The surface to be covered is a continuous patch near one end of the target. It takes in a loop from P141 to R145, a strand from Q148 to S151, the short link at V154, and the start of a helix running from A155 to H160. The loop brings positive charge (K143 and R145), the strand is mostly polar, and the helix offers the aromatic rings of Y156 and W157. The target is a cell wall-associated hydrolase from Halomonadaceae, and the sequence shown may be one domain of it.

Target sequence: MNEISGRERKAMAALGRWIVMMSMLLLMAGCATTASRAPLKVTDGPVDGRRQKVIATAQRSVGVPYKLGGTSINDGVDCSGLALLAYRQAGVALPRSSNQQYHFLPKARVAQPGDLLFFGSKGQAWHVGLYVGNNTMIHAPGKGRKVQKTSLDVAYWKSHYLGAGRLAP

The binder is a 63-residue helical miniprotein. Its second helix lies over the strand and V154, with D21 against Q148 and Y25 against V154. The loop at N53 and Y54 meets K143 and R145. The last helix sets P55, E56 and D59 against Y156, and E56 also forms a salt bridge with R145 and touches V154.

Starting binder: MSDEELETFVRTFLKESELSDEELYKVMKALVRQFAKTPARREVFRRVFKDLNYPEYADLLKQ

A model of the two together, with the target as the first chain:
Amino acid sequence: MNEISGRERKAMAALGRWIVMMSMLLLMAGCATTASRAPLKVTDGPVDGRRQKVIATAQRSVGVPYKLGGTSINDGVDCSGLALLAYRQAGVALPRSSNQQYHFLPKARVAQPGDLLFFGSKGQAWHVGLYVGNNTMIHAPGKGRKVQKTSLDVAYWKSHYLGAGRLAP
Amino acid sequence: MSDEELETFVRTFLKESELSDEELYKVMKALVRQFAKTPARREVFRRVFKDLNYPEYADLLKQ
Repeated sequence: MNEISGRERKAMAALGRWIVMMSMLLLMAGCATTASRAPLKVTDGPVDGRRQKVIATAQRSVGVPYKLGGTSINDGVDCSGLALLAYRQAGVALPRSSNQQYHFLPKARVAQPGDLLFFGSKGQAWHVGLYVGNNTMIHAPGKGRKVQKTSLDVAYWKSHYLGAGRLAP
Repeated sequence: MSDEELETFVRTFLKESELSDEELYKVMKALVRQFAKTPARREVFRRVFKDLNYPEYADLLKQ
């Protein structure tokens, strides 16, 4: 009677550990032990026409290459350039940098779809994303990458959250 | 799997994956937990995440 080879047993054991790790990871995803400095709170309610235009612009931007200083879907965007481009569709002229945008907008304790989410340290924002509902933001994550959807459950973003800026008239 | 083979796998996977960004993060979190158990293996992941500009993935290496 042939035994399973040592390599096959190692492979099956490794696969088993992988399956167990994936299961544990899924179970612990909602129980992550991240240190939250500021609560990231969102709500999903009805979206008016202004917010719909902003969200639609962000959604159309998914896949656009990151470009430092960029504000064009055709040429590329950086994080604050995406926000600026999207808010223009609601008739709001944002300042150019994410930190200026953070201090420019009215604060929102609970973000609604169309609001901006700011990330940074010590009250200085170095990144901005657009909340699109379903615990998801659209943002330009950085050089060499593209505009993407990102879950707000990602520990890195939660731990750097500063606050939300409200899309206001 | 050698450290070099691991590096090539992770780098290629991040560059060419068709997974959603959420799925990619979850897979990368699991790969880190499974394969980044020694300082040398953690450094393989850290190097790839830095080179490809994934600071949110590098945070997975903080335990």

All structures and binding effects here are computed from models, not measured, so take each one as a prediction. Each round edits the best design so far, and an edit is carried forward only if the new version is predicted to bind better.

Give me a call on D21F: keep, cut, or indifferent? D21 sits on the binder's second helix, where its small, charged side chain rests against the target's Q148. The edit puts a large, greasy ring there.

Prediction: cut; binding is expected to worsen, and the starting design remains the best design so far. The model does not settle on a trustworthy placement for F21, so its contacts can't be read and the cause stays open.

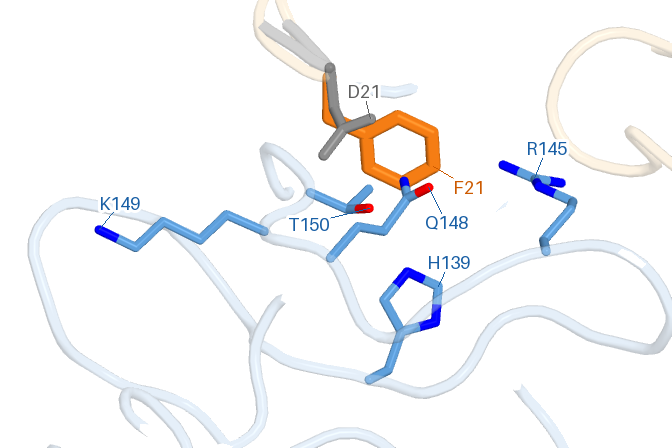
D21F with the variant laid onto the earlier design's pose, the old side chain in gray, the new one in orange, and the target's H139, R145, Q148, K149 and T150 in blue. Only one of the repeated predictions is pictured each time, with dashes for its possible hydrogen bonds; the text follows the consensus of the predictions, so the two can differ.

What happens to binding if we go with D21M? The same aspartate, still resting on the target's Q148, now gives way to a flexible, uncharged side chain.

Prediction: it gets weaker, and D21 stays. Again the modelled pose is too uncertain to show what M21 touches. Methionine, like phenylalanine, gives up the negative charge, but whether that is the reason can't be told from the contacts.

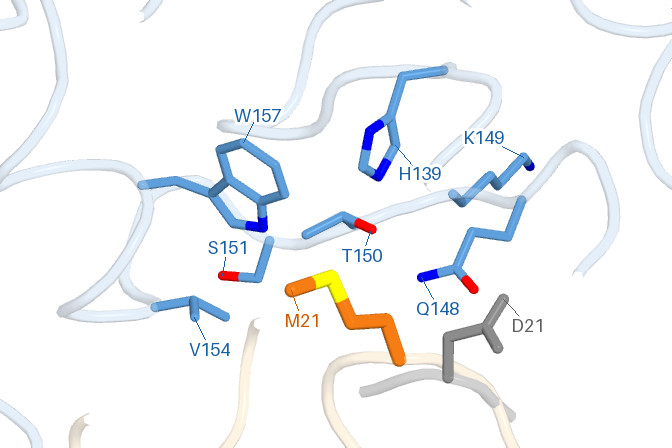
D21M with the variant laid onto the earlier design's pose, near the target's H139, Q148, K149, T150, S151, V154 and W157.

I'd welcome your opinion on whether L31I plus P55K pushes the affinity of the binder up or down. L31, on the second helix, has no lasting contact with the target. P55 opens the last helix and lies against the target's Y156.

Prediction: up. This version becomes the best design so far, carrying I31 and K55. K55 still lies against Y156, I31 still touches nothing on the target, and the binder settles a little differently, so that E56 now also reaches W157. That extra contact may help, but the two edits came together and neither can claim the gain.

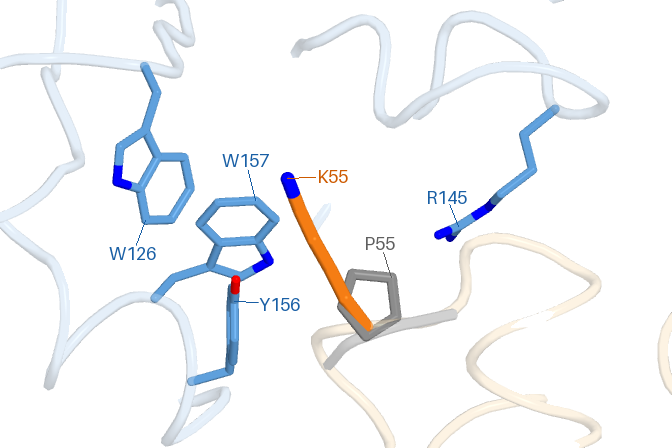
P55K beside the target's W126, R145, Y156 and W157.

Is the variant with D21E and Y54R a stronger binder? D21 still rests on the target's Q148. Y54, in the loop before the last helix, lays its ring against the target's R145. The first edit keeps the charge and lengthens the side chain; the second swaps a ring for a positive charge.

Prediction: no, it's a much weaker binder, and both edits are dropped. No reliable contacts can be read for either new residue. One plausible reason is that R54 would put positive charge next to the positive R145, though the share owed to D21E is unknown.

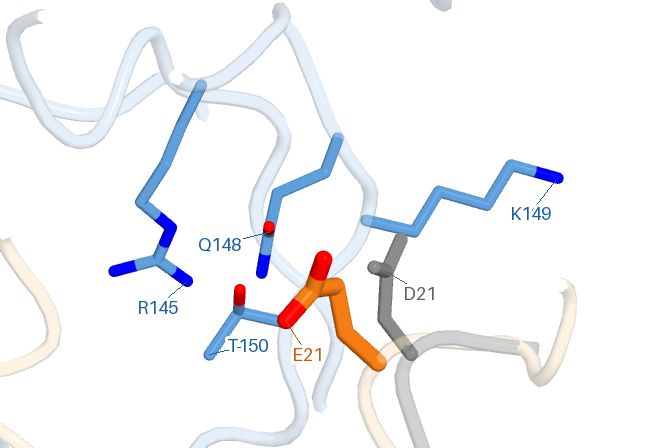
D21E with the variant laid onto the earlier design's pose, near the target's R145, Q148, K149 and T150.

Give me a call on N53D with E56W: keep, cut, or indifferent? N53, in the loop, uses its side chain to hydrogen-bond the backbone of the target's K143, and its own backbone to hydrogen-bond R145. E56, on the last helix, holds a salt bridge with R145 and lies against V154, Y156 and W157.

Prediction: cut; binding is expected to worsen by a wide margin, and N53 and E56 stay. The new contacts are too uncertain to read. Tryptophan carries no charge, so it cannot replace the salt bridge to R145, which is a likely part of the loss.

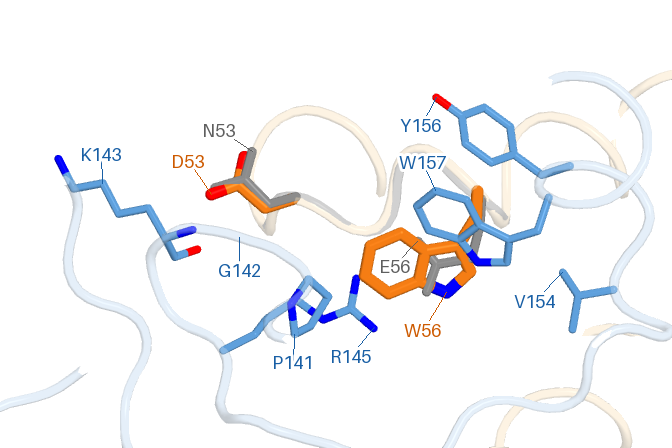
N53D and E56W with the variant laid onto the earlier design's pose, near the target's P141, G142, K143, R145, V154, Y156 and W157.

What happens to binding if we go with D21H and Y25W? Both residues sit on the second helix, one turn apart. D21 rests on the target's Q148, and Y25 lies against V154.

Prediction: it gets weaker, and the best design so far is unchanged. Neither new side chain has a dependable modelled position. Tryptophan is bulkier than tyrosine and may not fit as well at V154, but the pair can't be separated.

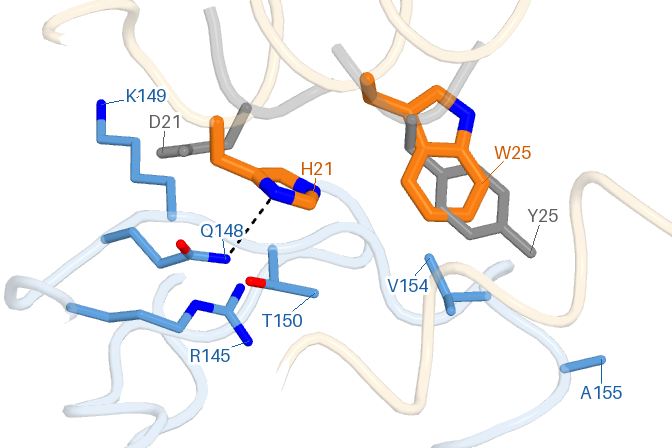
D21H and Y25W near the target's R145, Q148, K149, T150, V154 and A155.

I'd welcome your opinion on whether D59W pushes the affinity of the binder up or down. D59 is on the last helix, one turn beyond P55's neighbor E56. Its side chain hydrogen-bonds the backbone of the target's Y156 and rests against that residue.

Prediction: up, and W59 joins the best design so far. The binder shifts, and the new ring spreads over A155, Y156, S159 and H160. A large aromatic side chain can cover more of this helix than a small acid, which probably outweighs the lost hydrogen bond. As the only edit in the round, D59W can take the credit.

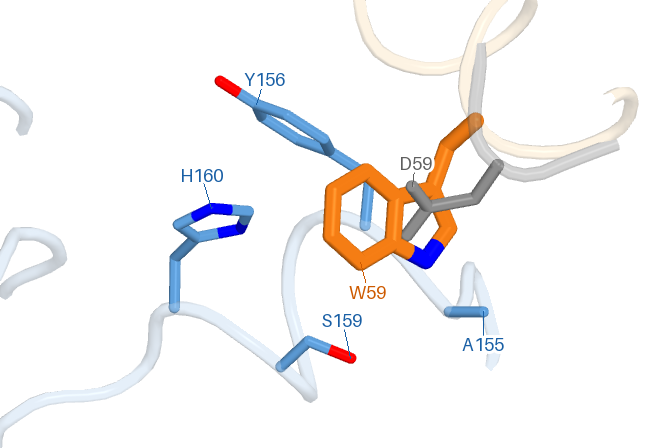
D59W against the target's A155, Y156, S159 and H160.

Is the variant with E22D and K55P a stronger binder? E22, on the second helix, only grazes the target's T136, K149, T150 and S151. K55 lies against Y156, and this edit returns that position to its original proline.

Prediction: yes, stronger, and the best design so far now has D22 and P55. P55 rests on Y156 just as K55 did, while D22 has only a light touch on S151. The contacts therefore don't explain the gain. Note that position 55 has now changed in both directions, each time alongside another edit and each time in a predicted improvement.

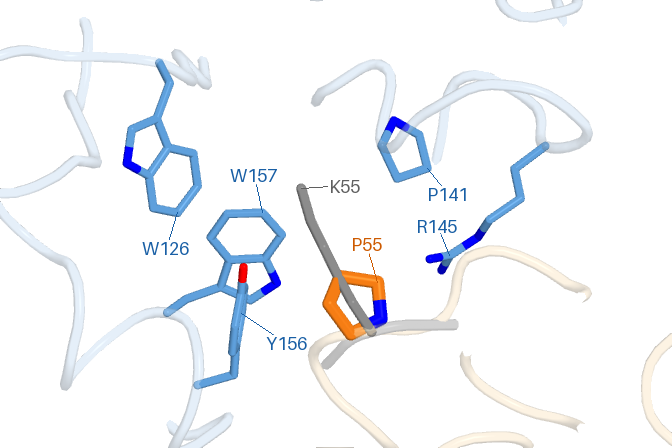
K55P beside the target's W126, P141, R145, Y156 and W157.

Give me a call on D21Y with L52I: keep, cut, or indifferent? D21 still rests on the target's Q148. L52, at the end of the third helix, makes only a slight contact with R145.

Prediction: cut; binding is expected to fall sharply, and both original residues stay. The model gives no firm position for Y21 or I52, so the contacts offer no explanation, and the blame can't be divided between them.

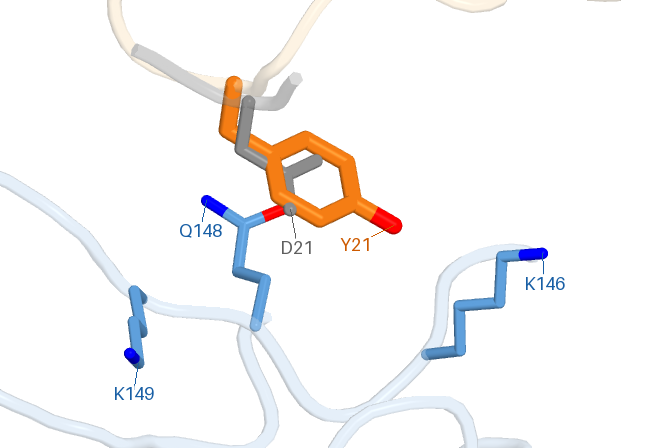
D21Y near the target's K146, Q148 and K149.

What happens to binding if we go with D21F and E23A? The phenylalanine returns to position 21, where D21 touches the target's Q148, but now on a design that has W59. E23, close by on the same helix, has no lasting contact with the target.

Prediction: it gets weaker, so D21 and E23 remain. This time F21 has a readable position, against Q148, T150 and V154, and A23 touches nothing. F21 reaches more of the target than D21 did, yet the prediction falls, so contact count alone is a poor guide here. The binder's shifted position may matter.

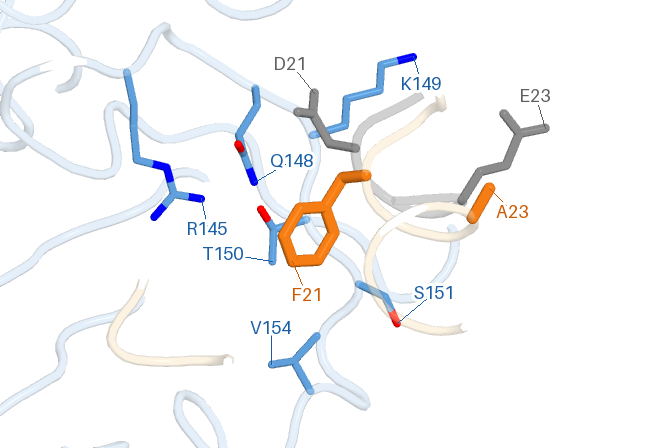
D21F and E23A near the target's R145, Q148, K149, T150, S151 and V154.

I'd welcome your opinion on whether Y54F plus E56P pushes the affinity of the binder up or down. Y54 lies against the target's R145. E56 holds the salt bridge with R145 and touches V154 and Y156.

Prediction: down, and far down; neither edit is carried forward. The new contacts can't be read with confidence. Proline has no charge to offer R145, so losing the salt bridge is a reasonable suspect, but what Y54F does by itself is unknown.

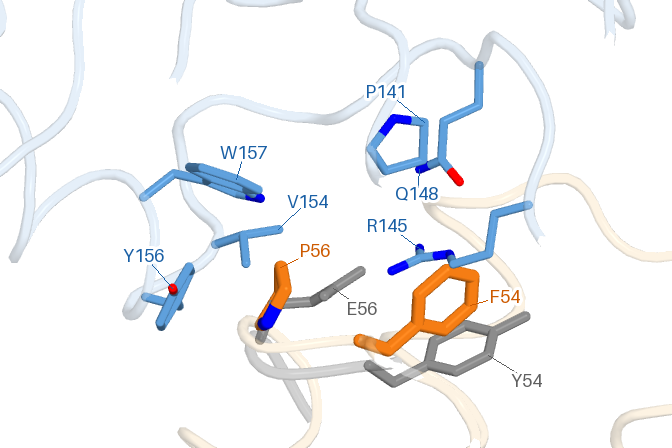
Y54F and E56P with the variant laid onto the earlier design's pose, near the target's P141, R145, Q148, V154, Y156 and W157.

Is the variant with K29R and W59D a stronger binder? K29, on the second helix, makes no lasting contact with the target. W59 covers A155, Y156, S159 and H160, and the edit restores the original aspartate.

Prediction: no, it's a much weaker binder, and W59 stays. D59 only skims A155 and Y156, and R29 touches nothing. The lost aromatic coverage is the likely reason, in line with the earlier round in which D59W was tested alone.

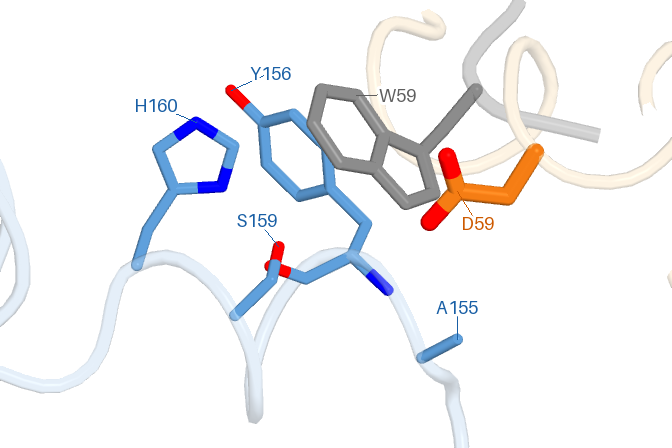
W59D near the target's A155, Y156, S159 and H160.

Give me a call on D22A with E56K: keep, cut, or indifferent? D22 has a light touch on the target's S151. E56 still pairs with R145 and rests on V154 and Y156.

Prediction: cut; binding is expected to worsen greatly, and D22 and E56 stay. No trustworthy contacts appear for either replacement. Lysine reverses the charge facing R145, so attraction would probably turn to repulsion, though D22A may add to the loss.

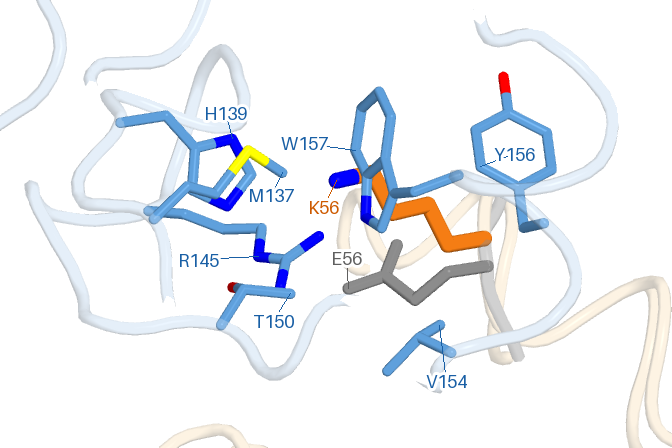
E56K with the variant laid onto the earlier design's pose, near the target's M137, H139, R145, T150, V154, Y156 and W157.

What happens to binding if we go with V10L and D21F? V10, on the first helix, has no lasting contact with the target. D21 touches Q148, and phenylalanine gets another try there, this time with E23 left in place.

Prediction: it improves, and L10 and F21 enter the best design so far. F21 rests on Q148 and T150, D22 now lies firmly on T150 and S151, and Y25's side chain hydrogen-bonds the backbone of A155. These added contacts may account for the gain. Since F21 was in two weaker versions before, its value seems to depend on the rest of the binder, and V10L can't be ruled out as a contributor.

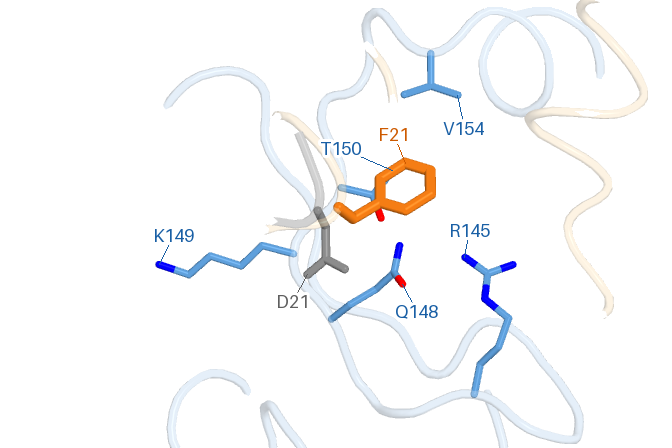
D21F with the old binder laid onto the new pose, near the target's R145, Q148, K149, T150 and V154.

I'd welcome your opinion on whether Q34V plus T38S pushes the affinity of the binder up or down. Q34 is near the end of the second helix and T38 is in the loop after it. Neither has a lasting contact with the target.

Prediction: neither direction, it seems; binding is about the same, and the best design so far keeps Q34 and T38. V34 and S38 don't reach the target either, which fits the flat result.

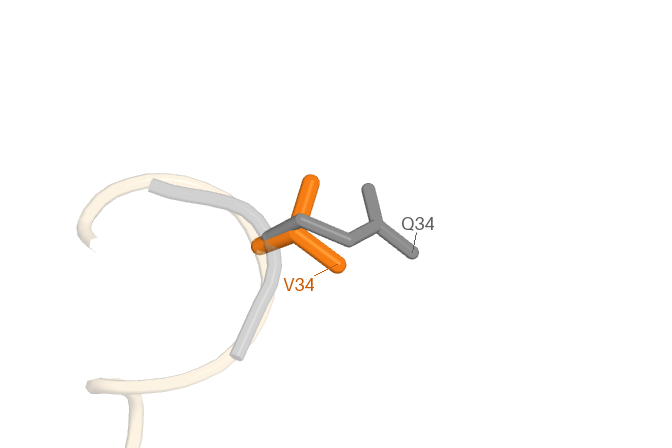
Q34V, where no target residue is close enough to be drawn.

Is the variant with E23A and Q34V a stronger binder? Both residues are on the second helix, and neither has a lasting contact with the target.

Prediction: no, it's a weaker binder, and E23 and Q34 stay. The new residues touch nothing, but the binder shifts and D22 loses its contacts with T150 and S151, including a side-chain hydrogen bond to the backbone of S151. That loss probably contributes, and it shows how an edit away from the interface may still disturb it.

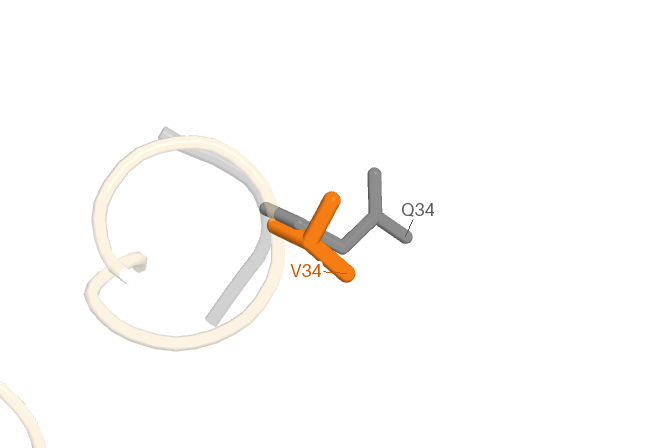
Q34V, where no target residue is close enough to be drawn.

Give me a call on E23A with Y57F: keep, cut, or indifferent? E23A comes back with a new partner. Y57, on the last helix, has no lasting contact with the target, and the edit simply removes its hydroxyl group.

Prediction: keep; binding is expected to improve, and A23 and F57 join the best design so far. Neither touches the target, so the contacts don't explain the gain. E23A was present in two weaker versions, so its effect appears to depend on its company.

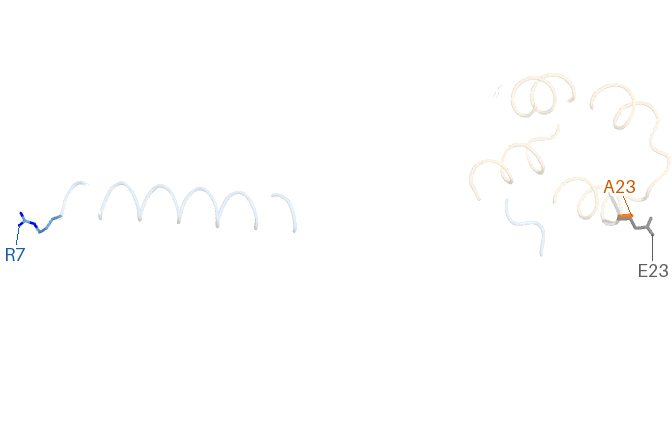
E23A, with the target's R7 nearby.

What happens to binding if we go with F21I and W59D? F21 lies on the target's Q148 and T150, while W59 covers A155, Y156, S159 and H160. Both edits replace an aromatic ring with something smaller.

Prediction: it gets much weaker, and both rings stay. Neither new residue has a dependable position. Losing two aromatic surfaces at once is the likely reason, though their shares can't be separated.

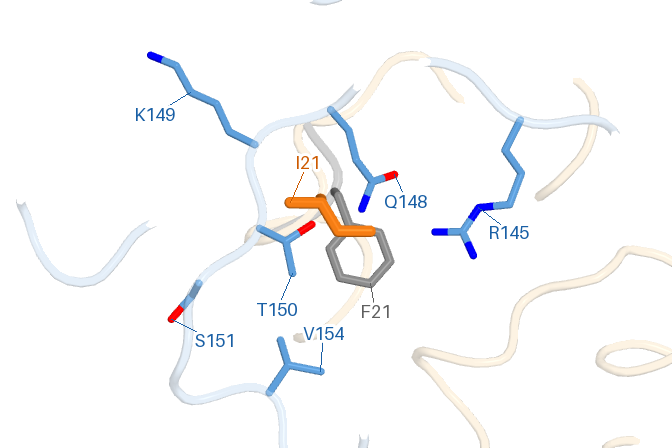
F21I with the variant laid onto the earlier design's pose, near the target's R145, Q148, K149, T150, S151 and V154.

The overall best is therefore the version with E23A and Y57F. It is predicted to bind far better than the starting design, and its modelled interface is confident. It differs from the start by V10L, D21F, E22D, E23A, L31I, Y57F and D59W.

Final binder: MSDEELETFLRTFLKESELSFDALYKVMKAIVRQFAKTPARREVFRRVFKDLNYPEFAWLLKQ

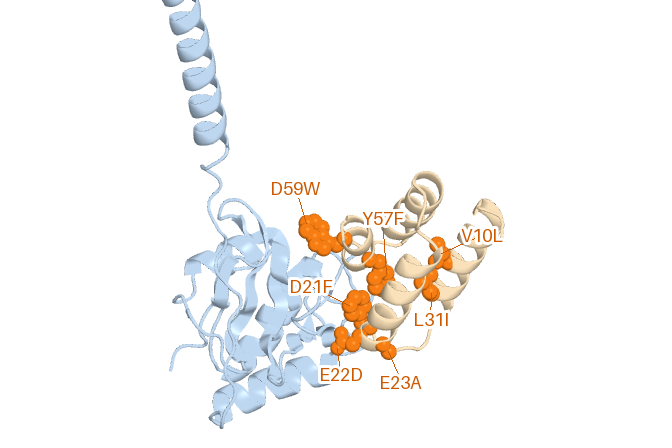
The whole final complex, with the target in pale blue, the binder in pale orange, and the side chains that differ from the start as orange spheres.

So what does this target want from a binder? The predictions favor a broad aromatic side chain at binder position 59, over the target's A155, Y156, S159 and H160. This is the best-supported lesson: tryptophan helps alone, and both versions that return to aspartate fall sharply. They also favor a negative charge at position 56 to pair with R145. Tryptophan, proline and lysine all come with large losses there, although each had a partner edit.

Position 21 needs more care. Phenylalanine against Q148 and T150 belongs to the best design, but it fails in two other settings, so test it in context. Next to it, D22 appears useful against T150 and S151. Keep Y25 on V154 and A155, N53 on K143 and R145, and Y54 on R145: the changes tried there all accompany losses, but never alone, so the evidence is suggestive only. At position 55, proline and lysine both rest on Y156, and no preference is established.

Avoid placing positive charge against R145 or trading W59 for a small acid. Don't assume that residues out of contact are free to change, and don't judge an edit by its number of contacts alone.